# A helical minibinder against a DUF1413 domain

An arginine projects from one of the target's helices and meets both helices of a 66-residue minibinder. It belongs to a site where basic side chains surround a small nonpolar patch. The target is a DUF1413 domain-containing protein from Coriobacteriia, and the sequence here may be one domain of it.

Target: MNHAKWLEQARQYLDTNVKVGQTFECKSLFPEHKWNQLTRGERISFGQYFANEVKEGRIPGVIRIDRAKNNHSIYKKDN

Starting binder: SESEEEDDEIEGLMELLWDIILDVEDLVERAEASGSSLASALERIVNSLKSIRKSLVAFIEAQEEN

Predicted structure:
Amino acid sequence: MNHAKWLEQARQYLDTNVKVGQTFECKSLFPEHKWNQLTRGERISFGQYFANEVKEGRIPGVIRIDRAKNNHSIYKKDN
Amino acid sequence: SESEEEDDEIEGLMELLWDIILDVEDLVERAEASGSSLASALERIVNSLKSIRKSLVAFIEAQEEN
Repeated sequence: MNHAKWLEQARQYLDTNVKVGQTFECKSLFPEHKWNQLTRGERISFGQYFANEVKEGRIPGVIRIDRAKNNHSIYKKDN
Repeated sequence: SESEEEDDEIEGLMELLWDIILDVEDLVERAEASGSSLASALERIVNSLKSIRKSLVAFIEAQEEN
């Protein structure tokens, strides 16, 4: 799995399909069938990578704001 | 049981653990900025949490092999 390529796809989805003020989980940024083809370990690894990029400010306009009942991180497009 | 639902909950728990680690790293930074004597203890806690998480990821990945 190439984290940088997956992140770029996630950024393109954020730019074109997610409105300011919308919340999402990391997996929401990908087609369900593509995400489900990853192994569990790959999904965990990318989730960690995405969280680091958000924390470091490398995904502009995205912040972590909450946690779902199933413990997944909830992010928001704030601009 | 439905393994897809269990996978989602396991993955959520691992996301939670990583977010806790990131939050404790922020506490280390805040402690360092304030000159608090807690900074080194918090850093040891971060390192321990990362080690625990690494072991859990290895366990999860080993289950993917079967």

Computation, not measurement, supplies every structure and decides whether a substitution strengthens binding, weakens it or leaves it alone.

That arginine is target Arg40. The binder's first helix runs along the site and makes most of the contacts, while its second reaches target Arg40, Ile44 and Gln48. Each mutant carries one substitution in the binder and is compared with the template, meaning the best design so far.

## The middle of the first helix and its N-terminal tip

Glu15 to Phe is expected to help. The glutamate lies against target His72 and hydrogen-bonds to it and to the backbone of target Ser73. Phenylalanine gives up those bonds, keeps the histidine contact and extends over target Ile44 and Gly47. Covering this nonpolar patch is probably worth more than the polar bonds it replaces. Phe15 enters the template.

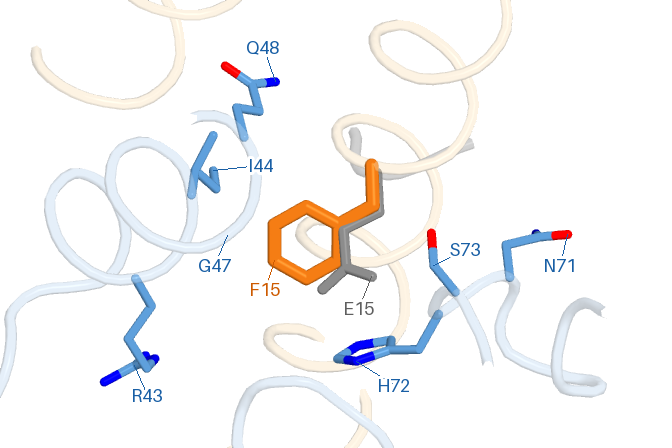
Glu15 to Phe, with the old side chain gray, the new one orange, and target residues including Ile44, Gly47, His72 and Ser73 blue. Here and below, any dashes link polar atoms that lie close in one sampled model; only those that persist from model to model count as bonds in the text.

Glu4 to Asn leaves predicted affinity about the same. Neither side chain settles against the target from this position near the binder's N-terminus. Elsewhere, a salt bridge from binder Asp23 to target Lys55, which arrived with Phe15, disappears at no evident cost. The template keeps Glu4.

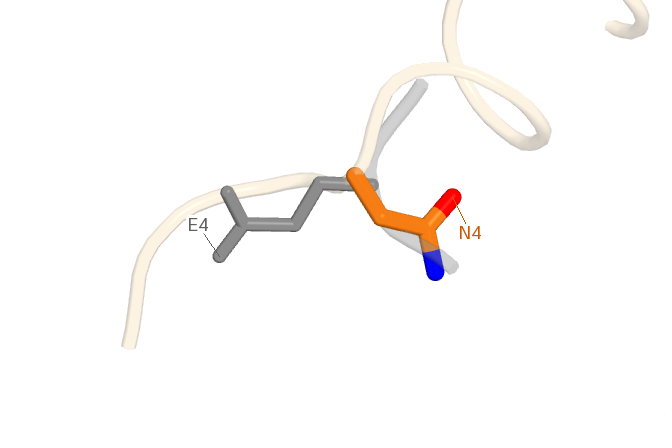
Glu4 to Asn, with no target residue close enough to draw.

Asp19 to Leu lowers predicted affinity sharply. The aspartate rests against target Arg64 and Arg67, forms salt bridges with both and hydrogen-bonds to target Ser73. The mutant cannot be placed reliably on the target, so its contacts are unknown, but leucine offers neither a charge nor a side-chain hydrogen bond.

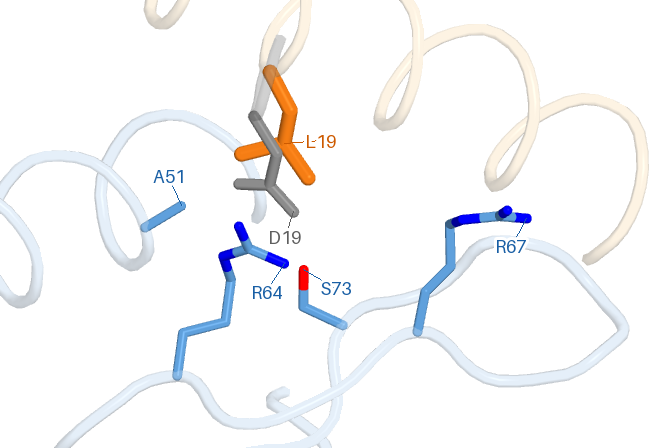
Asp19 to Leu, beside target Ala51, Arg64, Arg67 and Ser73.

Asp19 to Gly is also expected to hurt badly. Glycine only grazes target Arg67, and the aspartate's polar network is gone. Since both a nonpolar side chain and no side chain fare poorly, the likely requirement is the carboxylate itself. Asp19 stays.

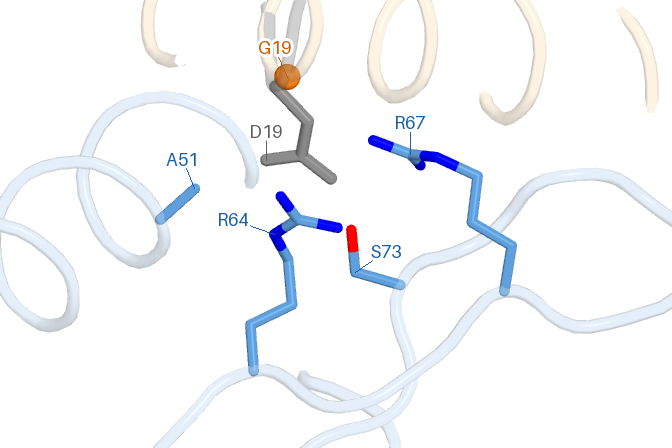
Asp19 to Gly, beside target Ala51, Arg64, Arg67 and Ser73.

## Around target Asn71, and across to the second helix

With Leu16 to His, predicted affinity is lower. Leucine lies against target Arg67 and Asn71, whereas histidine keeps only the arginine contact. The flat, more polar ring seems a poorer fit to this surface than a branched hydrocarbon, and the template retains Leu16.

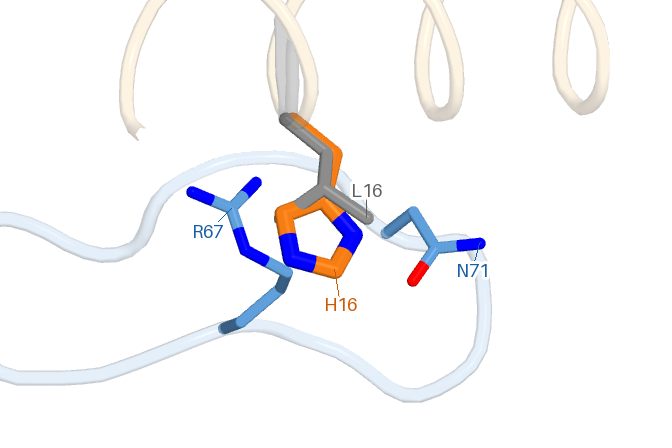
Leu16 to His, with target Arg67 and Asn71.

Leu13 to Glu is expected to hurt. Leucine hardly reaches target Asn71, and glutamate gains a hydrogen bond to it, so the contacts do not explain the loss. There may be a cost in taking water away from the carboxylate or in disturbing the binder's own packing. Leu13 remains.

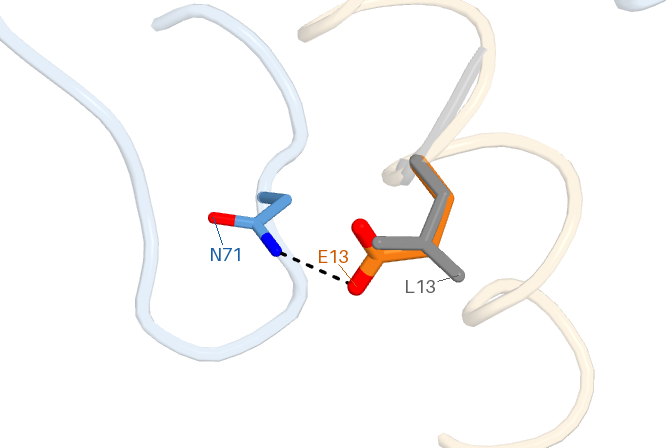
Leu13 to Glu, near target Asn71.

Glu64 to Thr, near the end of the binder's second helix, makes little difference to predicted affinity. Glutamate leans on target Arg40 and hydrogen-bonds to the backbone of target Arg40 and Gly41, while threonine just brushes the arginine. These peripheral bonds apparently add little, perhaps because water can replace them. The template is unchanged.

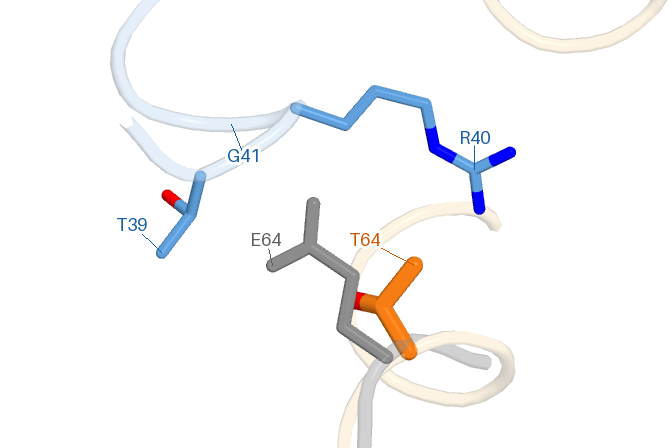
Glu64 to Thr, with target Thr39, Arg40 and Gly41.

Gly12 to His brings a large drop in predicted affinity. Glycine lets the first helix skim target Arg67, Asn70, Asn71 and His72. Histidine presses against target Asn70 and gains a backbone hydrogen bond to target Asn71, but binder Asp7 and Asp8 lose their existing salt bridges as neighboring contacts rearrange. The added bulk probably displaces the helix. Gly12 is kept.

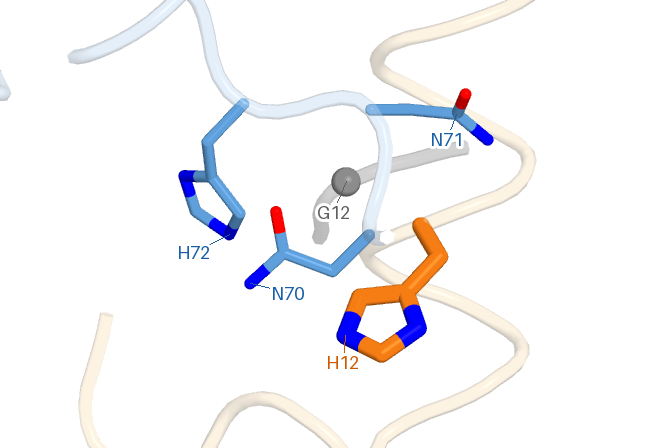
Gly12 to His, facing target Asn70, Asn71 and His72.

Arg53 to Tyr, on the second helix, gives higher predicted affinity. Both side chains hydrogen-bond to target Gln48, but tyrosine also lies against it. Binder Trp18 trades a bond to that glutamine's backbone for contact with target Asn52, and binder Glu64 gains a hydrogen bond to target Thr39. Closer packing and less positive charge near a basic target may both contribute. Tyr53 joins Phe15 in the template.

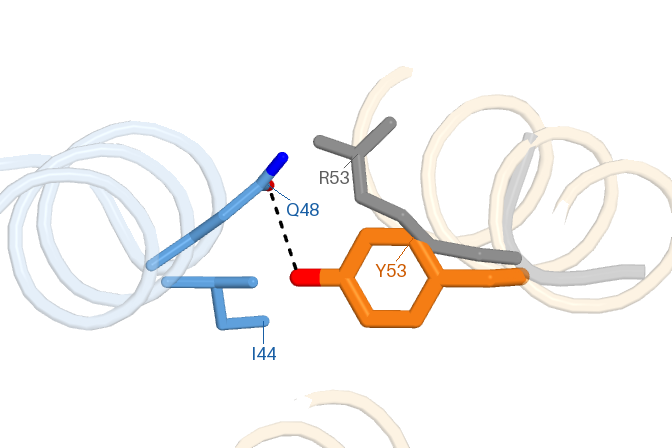
Arg53 to Tyr, with target Ile44 and Gln48.

## The acidic stretch and the target's arginines

Glu4 to Asn, now on the template carrying Tyr53, is expected to hurt. Again neither residue holds a lasting target contact. Binder Glu64 loses its bond to target Thr39, and binder Glu29 gains a salt bridge to target Lys55. These distant shifts do not clearly explain why a previously neutral substitution now has a cost. Glu4 stays.

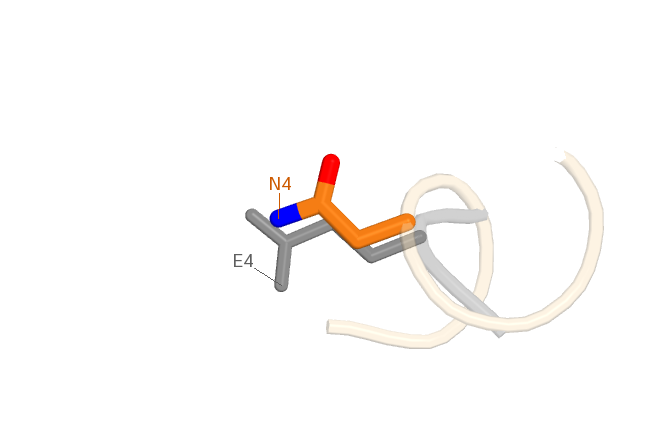
Glu4 to Asn, with no target residue within drawing distance.

Asp7 to Leu holds predicted affinity roughly level. Salt bridges to target Arg40 and Arg43 give way to side-chain packing and a backbone hydrogen bond with the former. Binder Glu4, Asp8 and Glu11 all take up salt bridges to target Arg40, which may compensate, although Asp8 leaves its previous partners. The template keeps Asp7.

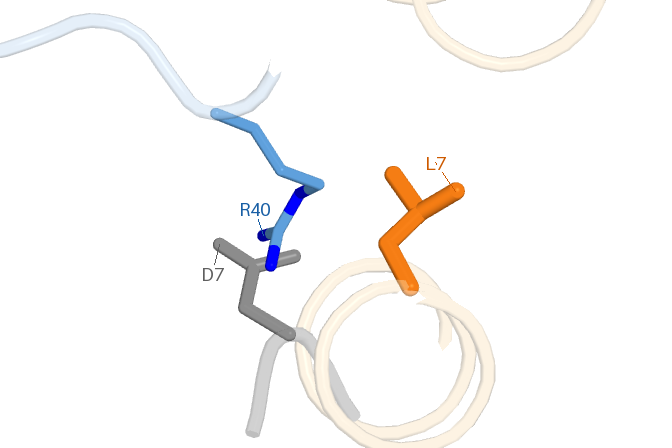
Asp7 to Leu beside target Arg40, with the old binder overlaid on the new pose.

Asp19 to Gly, repeated on the current template, again leaves predicted affinity far lower. The links to target Arg64, Arg67 and Ser73 shrink to a faint touch on the first of these, and binder Asp8 lets go of target Lys27 and His72. The need for Asp19 appears to hold in both backgrounds.

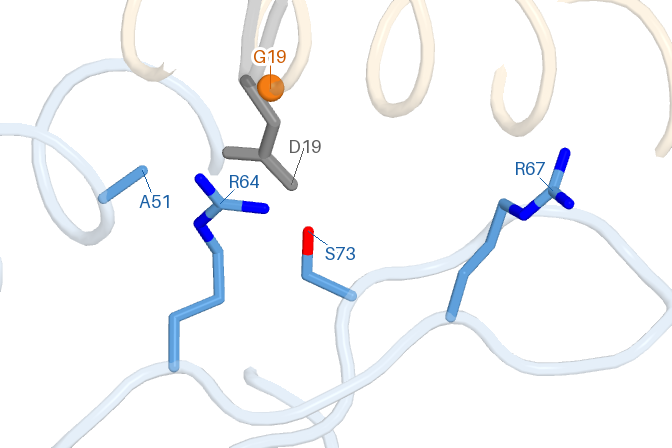
Asp19 to Gly, shown with target Ala51, Arg64, Arg67 and Ser73.

Glu9 to Arg is expected neither to help nor to hurt. Either side chain makes only glancing contact with target Asn70, while binder Asp8 gains hydrogen bonds to target Asn70 and His72. Tolerance of a charge reversal suggests that this position faces mostly solvent. The substitution is not carried forward.

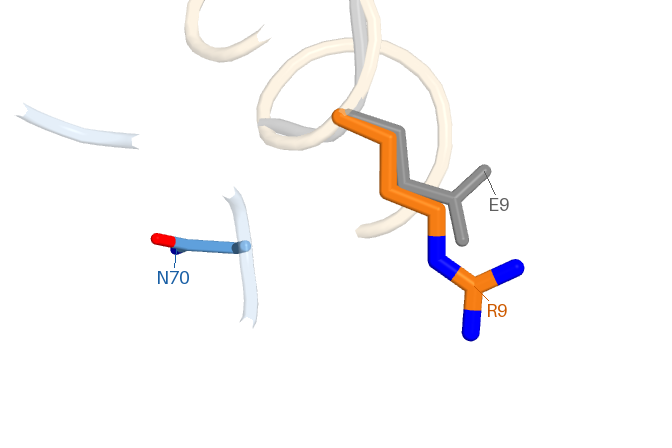
Glu9 to Arg, near target Asn70.

## Along the contact face of the first helix

For Leu16 to Arg, predicted affinity is much lower. The new arginine touches and hydrogen-bonds to target Asn71 but loses leucine's contact with target Arg67, whose like charge probably repels it. Histidine and arginine each keep only part of leucine's footprint, which suggests that a nonpolar side chain spans this surface better. Leu16 stays.

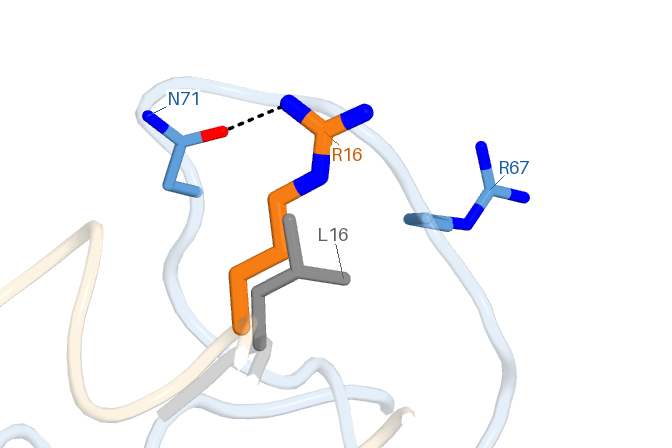
Leu16 to Arg, with target Arg67 and Asn71.

Leu22 to Lys is expected to hurt considerably. Leucine nestles against target Ala51 and Lys55, whereas lysine scarcely reaches target Asn52 and Lys55. Binder Trp18 also loses hold of target Asn52, and binder Asp19 sits less snugly on target Arg64. Replacing nonpolar contact with a like charge plausibly loosens this end of the interface. Leu22 is retained.

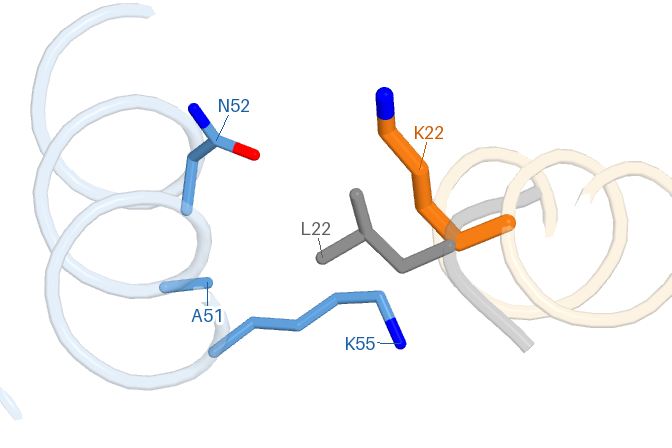
Leu22 to Lys, with target Ala51, Asn52 and Lys55.

Asp7 to Lys cuts predicted affinity steeply. The salt bridges to target Arg40 and Arg43 vanish, and lysine only skirts the former, which pairs with binder Glu2 instead. Because leucine is tolerated here, the likely problem is a positive charge facing the arginines, more than the missing aspartate. The template is unchanged.

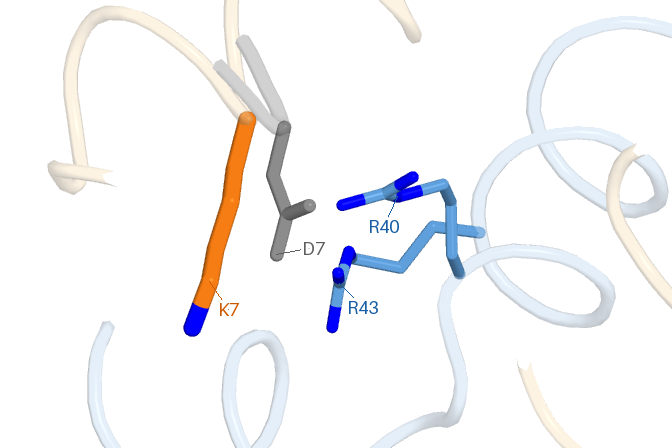
Asp7 to Lys, facing target Arg40 and Arg43.

Asp8 to Ile lowers predicted affinity. Aspartate makes a salt bridge to target Lys27 and a backbone hydrogen bond to target His72, while isoleucine finds no stable partner. Losing these polar links with nothing in return probably accounts for the decline. Asp8 remains.

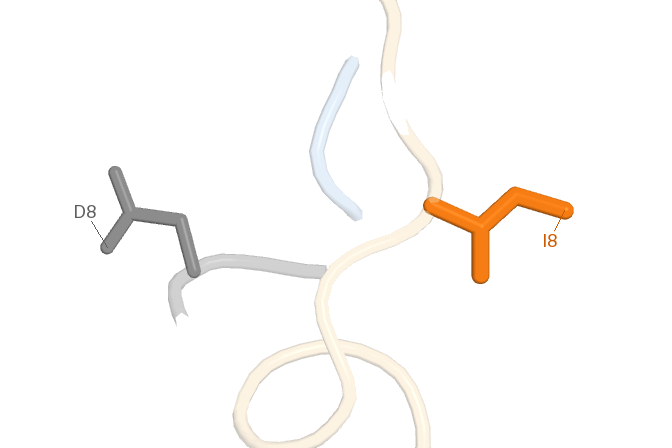
Asp8 to Ile, with the old binder overlaid on the new pose and no target residue close enough to draw.

Glu11 to Tyr is expected to hurt a great deal. Glutamate lies along target Arg43 and forms a salt bridge with it. Tyrosine hydrogen-bonds to that arginine and also spreads over target Arg40, Ile44 and His72, while binder Phe15 loses contact with the isoleucine. The wider footprint apparently cannot repay the lost charge pair and the disturbance to Phe15. Glu11 stays.

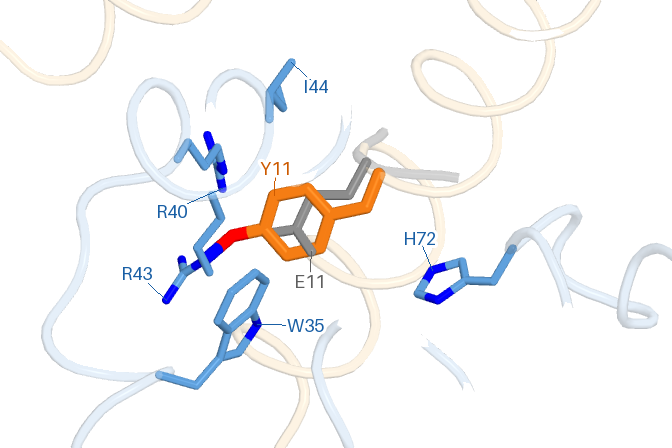
Glu11 to Tyr, among target Trp35, Arg40, Arg43, Ile44 and His72.

## The whole interface

The best design combines Glu15 to Phe with Arg53 to Tyr. Its predicted affinity is far higher than that of the starting binder, and its interface is modelled with confidence.

Final binder: SESEEEDDEIEGLMFLLWDIILDVEDLVERAEASGSSLASALERIVNSLKSIYKSLVAFIEAQEEN

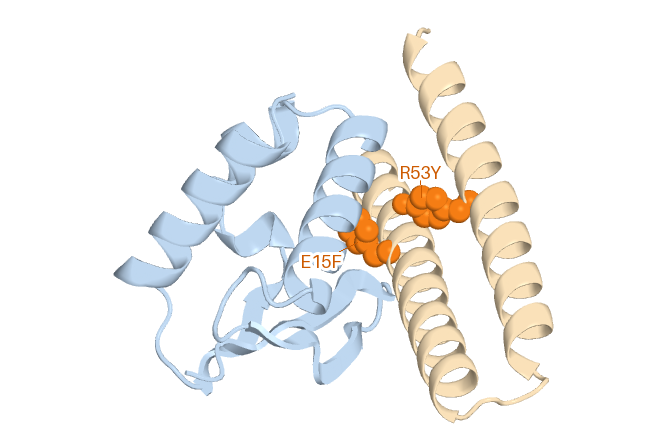
The final complex, with the target pale blue, the binder pale orange, and the substituted side chains Phe15 and Tyr53 as orange spheres.

The predictions favor a binder that answers this target's basic residues with acidic ones. Binder Asp19 pairs with target Arg64 and Arg67, binder Glu11 with target Arg43 and, less critically, binder Asp8 with target Lys27. Alongside these pairs they favor nonpolar and aromatic packing: Phe15 over target Ile44 and Gly47, Leu16 across target Arg67 and Asn71, Leu22 by target Ala51, and Tyr53 against target Gln48. Binder position 12 appears to need a very small residue. Binder Ile10, Met14, Trp18, Asp23 and Ile60 also line the interface, though no mutant tests them.

The predictions disfavor positive charge at binder positions 7, 16 and 22, bulk at 12, glutamate at 13, and loss of the carboxylate at 11 or 19. Positions 9 and 64 look more permissive, while the effect at position 4 depends on the template. A new contact is unlikely to help if it comes at the expense of a central salt bridge or a neighbor's packing.